Student: The target is a lectin from Pseudomonadota, possibly one domain of it. What is its site like?

Tutor: It is a face of beta strands, with exposed hydrophobic side chains bordered by polar and charged loops. All structures and binding effects here are computed, and would take experiments to confirm.

Student: The target sequence is: MNRIDILIAVDVLGALAAGTLEGCVYLVDTNKYLGSWQEGQSALNTVCQDGQSLTWSITPVDPGSQIDITAFSGQMVDQNICVPAPDPFMGNTVWNGRVETQGAFASYPYSVTVTMSGKAMTFASYLKVV

The starting minibinder, 73 residues long, is: GREVLAERVKDDDDDDKEYPALIIIDDDDDDDINVVVIVLKPNGKIIRTRMVIKGKKKDASKEAKKEIKKLIQ

Modelled complex:
């Protein structure tokens, strides 16, 4: 079963200027077999299957900016559907998790908290387990 | 305004390698279209580049896709 890679790009300068991540977060994934939707938006629905490994990689849009993921939260985490942890070699810009639903099919919202120049902000997204 | 395009690009040499990519197009300037291309390679490396395009958003999208092909070589 192939790993799904999720790329997160953030307009850090825009988010800091506005005080919100609204309109500043863009996601795309590599789901080869199932077809994800709302790509390029923060509300991406990544389609996945029980047992799949997921990797989230975050980068700023502007090369002089810095951003890290500091936490995942929400229903996905609270129900132990997928509990991402930082990659031991790549630090806080790459997080890995495994989907474990025991055969359930559902949409699981999750939130990602990021830090940019010492400021914390949160955006929401979705896993759709099929 | 800003347009964001999501792409998945296959390696010409390996059908099992896919690269997720984002193309971010800003046409807030009178004459120039600013484009940021971001590509995640399978080894976890992120490649980011900027382009300035004169013309239409449609042309900027095509040029960005060509740039993605160069970046994954």
């Amino acid at each position: 079963m192939n790993r799904i890679d999720i790329l997160i790009a953030v307009d850090v300068l825009g988010a800091l200027a506005a005080g919100t991540l609204e309109g500043c977060v863009y996601l795309v994934d590599t789901n080869k077999y199932l077809g994800s939707w709302q790509e390029g938006q923060s509300a991406l629905n990544t389609v996945c299957q029980d047992g799949q490994s997921l990797t989230w990689s975050i980068t700023p849009v502007d090369p002089g900016s810095q951003i890290d993921i500091t936490a995942f939260s929400g229903q996905m985490v609270d129900q132990n559907i997928c509990v991402p942890a930082p990659d031991p070699f790549m630090g806080n810009t790459v997080w890995n998790g495994r989907v474990e639903t025991q055969g359930a099919f559902a949409s699981y919202p999750y939130s990602v908290t990021v830090t940019m120049s010492g400021k914390a902000m949160t955006f929401a997204s979705y896993l759709k387990v099929v | 305004g800003r347009e964001v395009l999501a792409e998945r690009v296959k390696d010409d040499d390996d059908d099992d390698k896919e690269y997720p990519a984002l193309i971010i197009i800003d046409d807030d300037d009178d004459d120039d279209i600013n484009v940021v291309v971001i590509v995640l390679k399978p080894n976890g490396k992120i490649i980011r580049t900027r382009m300035v395009i004169k013309g239409k958003k449609k042309d900027a999208s095509k040029e960005a896709k060509k740039e993605i092909k160069k970046l994954i070589q």

How do they meet?

Tutor: The binder lays four strands across the site. Its V4, A6, P20, L22, I24, V36, I38, L40 and I46 cover a patch around target L7, Y26, V28, T59 and V61, while its R2, R8, R48 and R50 make polar contacts. Each round mutates the working design, meaning the best binder so far.

Student: Binder P20 touches target V28 and T30, while I38 and I46 both meet target L7 and T59. Is P20S with I38T and I46Q an upgrade?

Tutor: No, a large predicted downgrade. S20 hydrogen bonds to the backbone of target D29, but T38 and Q46 keep only target L7. Making three nonpolar contacts polar probably weakens the packing, though no single mutation can be blamed.

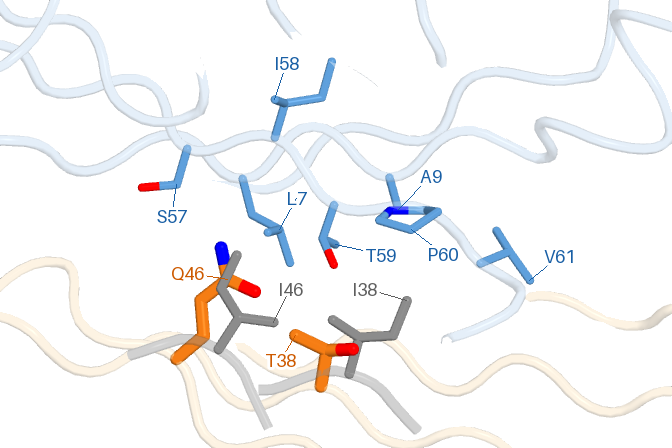
I46Q and I38T near target L7, S57 and T59, with old side chains gray, new ones orange and target residues blue. In every panel, a dashed line is a polar contact in that particular model; the text goes by what most predictions agree on, which may be fewer bonds.

Student: Binder E18 grazes target K32, and I46 rests on target L7, S57 and T59. Would you expect E18K with I46Y to loosen the hold?

Tutor: No, the modelled hold is about unchanged, so neither is kept. K18 has no stable contact. Y46 still covers target L7 and hydrogen bonds to T59, suggesting that a ring can stand in for isoleucine.

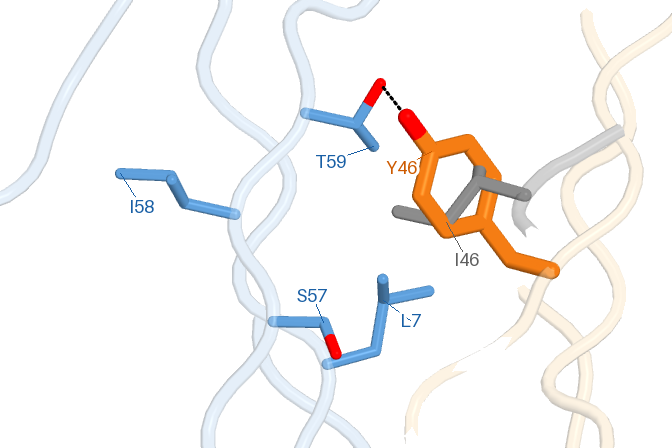
I46Y beside target L7, S57 and T59.

Student: Binder A6 sits against target V28 and E39, while E7 and A21 hardly reach that valine. A6M, E7R and A21D: good idea or bad idea for binding?

Tutor: Bad idea; predicted binding drops sharply. No reliable bound arrangement emerges, so there are no contacts to read. Methionine might crowd the interface, or aspartate might destabilize its strand.

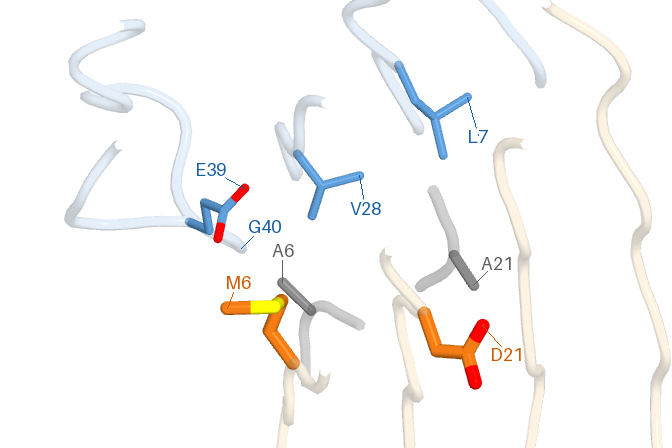
A6M and A21D with target L7, V28, E39 and G40.

Student: Binder L22 lies on target L7, Y26 and V28, I38 on target L7 and T59, and R48 hydrogen bonds to target T59 and P60. Are L22F, I38K and R48W likely to make the binder stickier?

Tutor: No, it is predicted to be less sticky. F22 reaches further across the target, but K38 trades target L7 for hydrogen bonds, and W48 keeps only packing against target P63. Placing a charge at the hydrophobic patch may be costly.

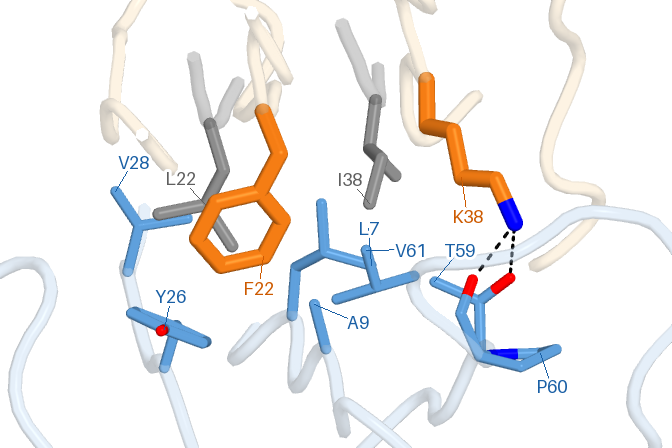
L22F and I38K among target L7, Y26, V28 and T59.

Student: Besides its hydrogen bonds, binder R48 leans on target P63. A60, in the binder's helix, has no lasting contact. Does R48Q with A60V reduce affinity?

Tutor: No, computed affinity seems steady. Q48 hydrogen bonds to the backbone of target V61, perhaps offsetting the lost bonds, and V60 stays off the interface.

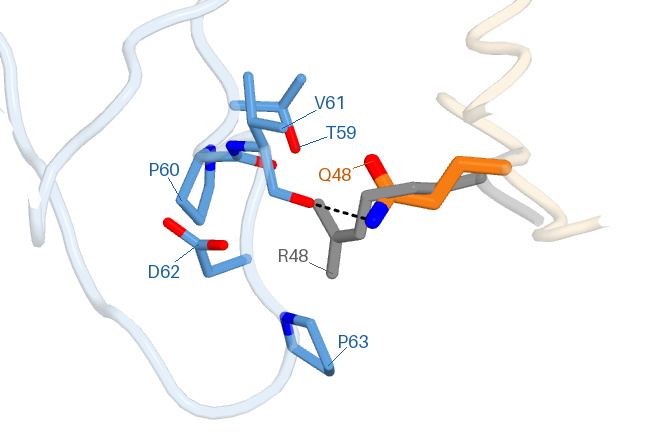
R48Q near target T59, V61 and P63.

Student: Would R48Y alone, replacing that same arginine by target T59, P60 and P63, outcompete the working design?

Tutor: Plausibly not; they look evenly matched in the predictions. Y48 lies against target V61 and bonds to its backbone. The arginine appears dispensable, but the working design is still the starting one.

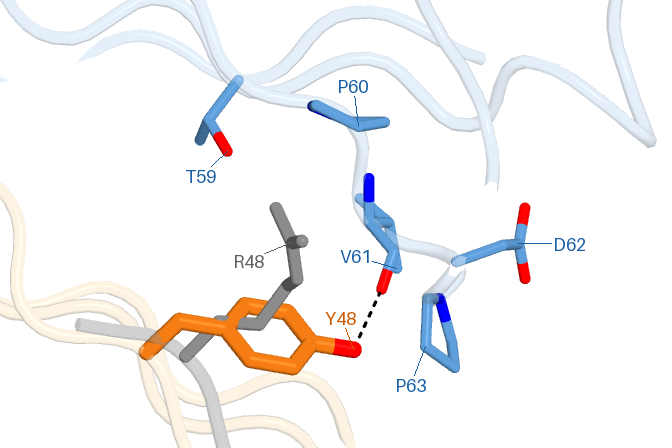
R48Y near target T59, P60, V61 and P63.

Student: On the binder's second strand, E18 brushes target K32 and L22 covers target L7, Y26 and V28. Is E18R with L22P an upgrade?

Tutor: No, a steep computed downgrade. R18 reaches target N31 and K32, but P22 has no stable contact. Proline removes leucine's reach and lacks the backbone NH used in strand pairing, so it probably harms both packing and fold.

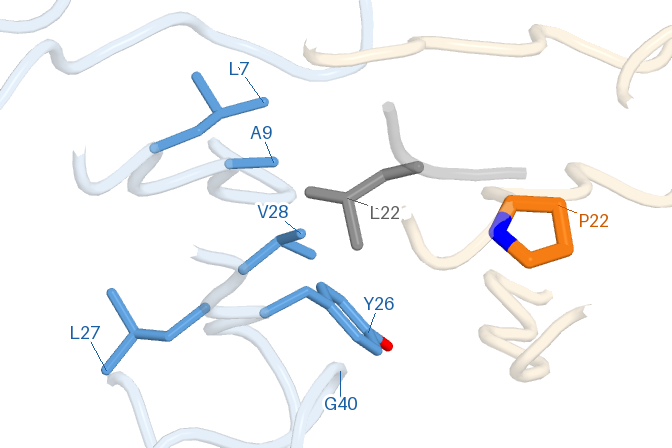
L22P facing target L7, Y26 and V28.

Student: Would you expect L22F alone, over those same three target residues, to loosen the hold?

Tutor: No, the predicted hold is much the same. F22 adds target A9 and L27, while binder I38 loses target L7, so the changes may cancel. This suggests the earlier loss involving L22F owes more to I38K or R48W.

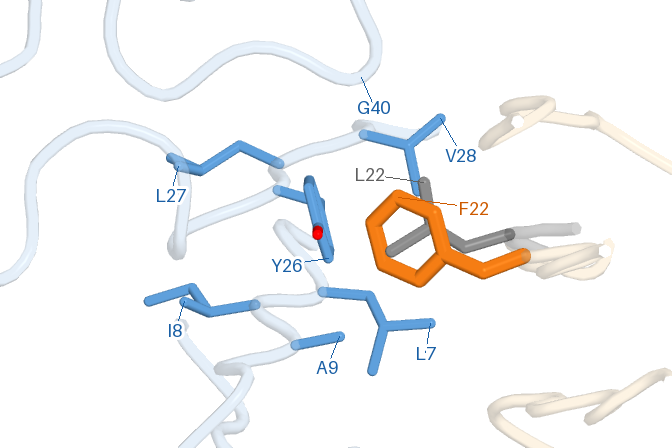
L22F with target L7, A9, Y26, L27 and V28.

Student: Binder L22 and I38 share target L7, and R48 bonds to target T59 and P60. L22M, I38F and R48I: good idea or bad?

Tutor: Bad idea; modelled binding drops. M22 and F38 both reach target A9, and I48 scarcely meets target T59. F38 also gains target V61 as binder V36 loses it, so extra bulk may disturb neighboring packing.

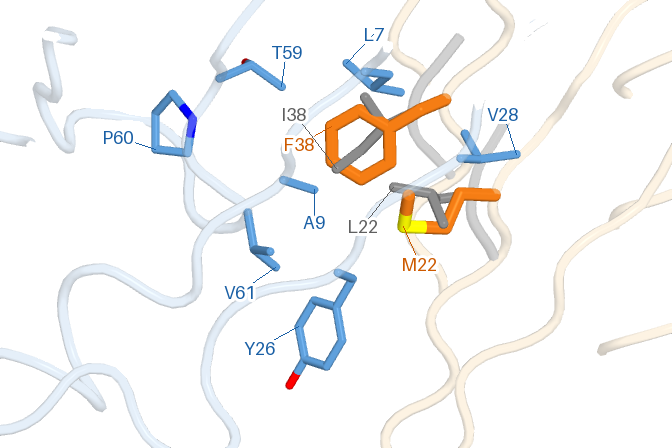
L22M and I38F around target L7, A9, Y26 and V61.

Student: Binder E7 and A21 only skim target V28, and D16, in a loop, has no regular partner. Are E7L, D16E and A21Q likely to make it stickier?

Tutor: No, it is expected to be far less sticky. The contacts are essentially unchanged and don't explain the drop.

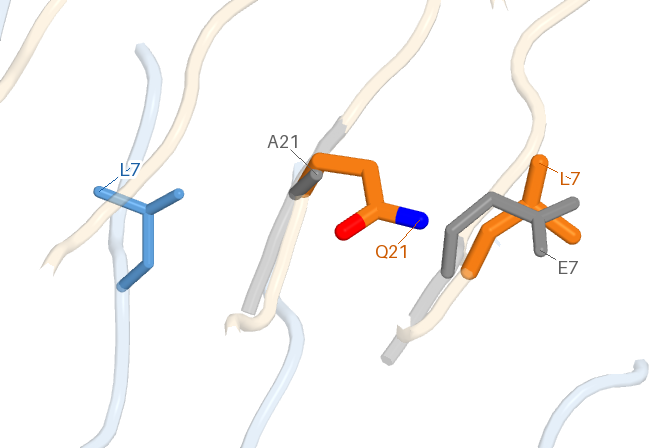
A21Q and E7L with the target's L7.

Student: Binder P20 rests on target V28 and T30. Does P20A reduce affinity?

Tutor: No, predicted affinity seems to increase, and P20A enters the working design. A20 touches only target V28, so added contact isn't the reason. Alanine may suit the strand better by restoring a backbone NH while staying small and nonpolar. Serine restores it too, but its round includes two other mutations.

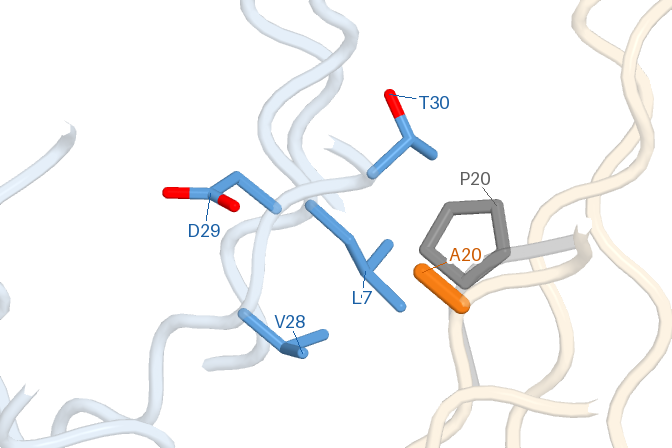
P20A beside target V28, D29 and T30.

Student: Neither binder D16 nor G44, on the fourth strand, holds a target contact. Would a variant with D16S and G44L outcompete the working design?

Tutor: Yes, the predictions suggest it would, and both carry forward. S16 just brushes target K32, while L44 settles against target D5 and M90. Extending the packed surface is the likelier explanation, though neither mutation is tested alone.

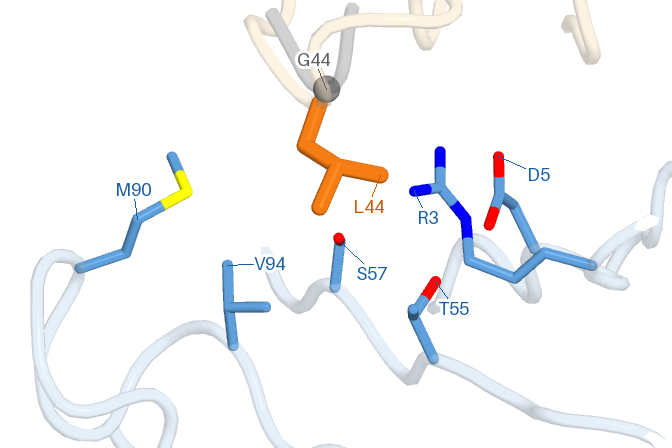
G44L near target D5, T55, M90 and V94.

Student: Binder A20 meets target V28, and I38 meets target L7 and T59. Is A20I with I38F an upgrade?

Tutor: No, a major predicted downgrade. I20 adds target T30, and F38 leaves target L7 for A9 and V61. Binder R8 also loses its salt bridge and hydrogen bond to target D29. The larger side chains may keep the sheets from seating closely.

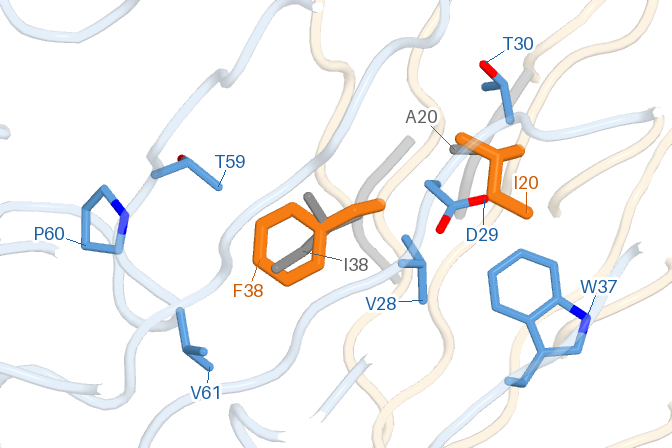
I38F and A20I with target V28, D29, T30, T59 and V61.

Student: Binder L44 lies on target D5 and M90, and R48 now engages target T59 and P63. Would you expect L44N with R48Y to loosen the hold?

Tutor: Yes, the computed hold loosens. N44 touches target V94 instead, and Y48 only grazes target P60 and V61. Since R48Y alone is neutral in the starting design, losing the leucine is the likelier cause.

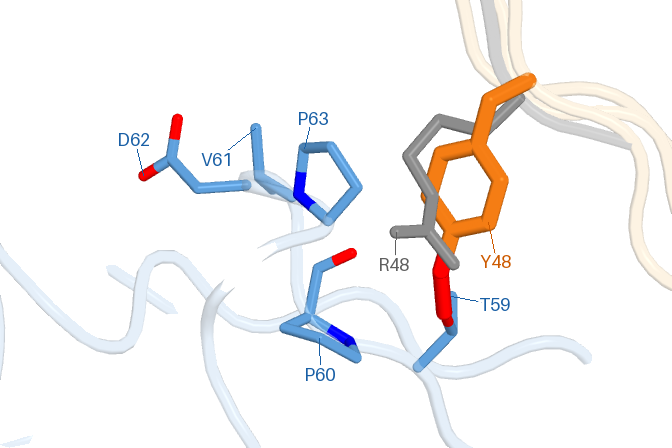
R48Y alongside target P60, V61 and P63.

Student: Binder E18 now rests on target K32, R48 still meets target T59 and P63, and S61 in the helix has no stable partner. E18I, R48T and S61T: good idea or bad?

Tutor: Good idea, predicted affinity rises, and all three are kept. I18 lies against target T30 and K32, T48 hardly reaches target V61, and T61 stays clear. Isoleucine adds packing, and beta-branched residues at 18 and 48 may favor their strands, but the credit can't be divided.

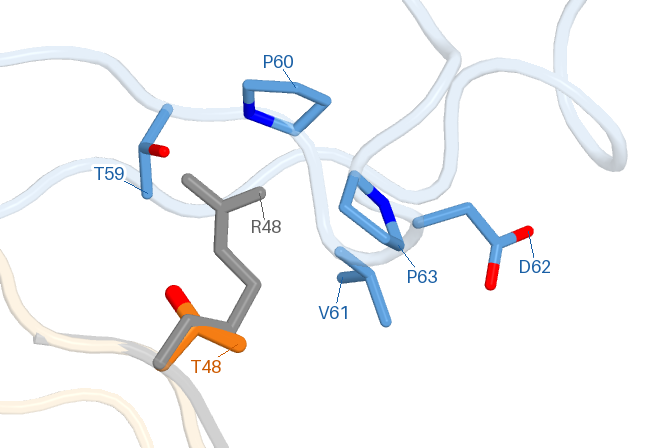
R48T near target T59, V61 and P63.

Student: Binder P42, in a loop, makes a backbone hydrogen bond to target R3. Is P42F likely to make it stickier?

Tutor: No, it is modelled as much less sticky. F42 finds no lasting contact, the binder shifts, and its R2 loses the salt bridge to target D11. Proline may shape the turn that positions the neighboring strands.

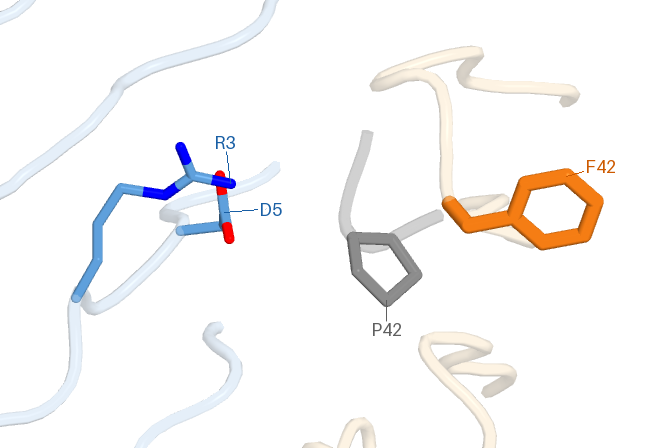
P42F with target R3 and D5.

Student: Which design comes out best overall?

Tutor: The one carrying D16S, E18I, P20A, G44L, R48T and S61T. It is predicted to bind far better than the start, with a confidently modelled interface. Its sequence is: GREVLAERVKDDDDDSKIYAALIIIDDDDDDDINVVVIVLKPNLKIITTRMVIKGKKKDATKEAKKEIKKLIQ

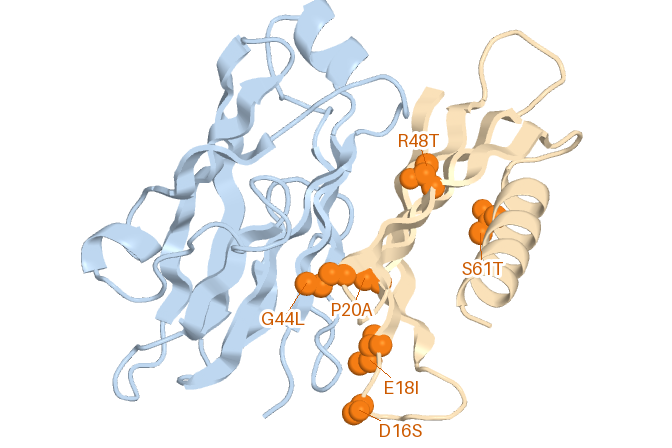
The final complex, with the target pale blue, the binder pale orange and side chains that differ from the start as orange spheres.

Student: So what does this target want from a binder?

Tutor: The predictions favor a sheet with medium-sized aliphatic residues at its center: binder L22, I24, I38, L40 and I46 over target L7, Y26, V28, T59 and V61. Phenylalanine at 22 and tyrosine at 46 seem tolerated without gain. Beside target V28, they favor alanine at binder 20, and perhaps a small residue at 6.

At the edges, the best design places leucine at 44 against target D5, T55 and M90, and isoleucine at 18 against target T30 and K32. Binder R2 pairs with target D11, and binder R8 with target D29 and E39, though neither arginine is varied. Position 48 needs no arginine, while the loop at 42 does better with proline than phenylalanine.

The predictions discourage proline in the binder's second strand. Every round with a polar, charged or aromatic residue at 38, or a replacement for A21, also fares worse, although those mutations always come with others. Touching more of the target does not by itself improve predicted binding.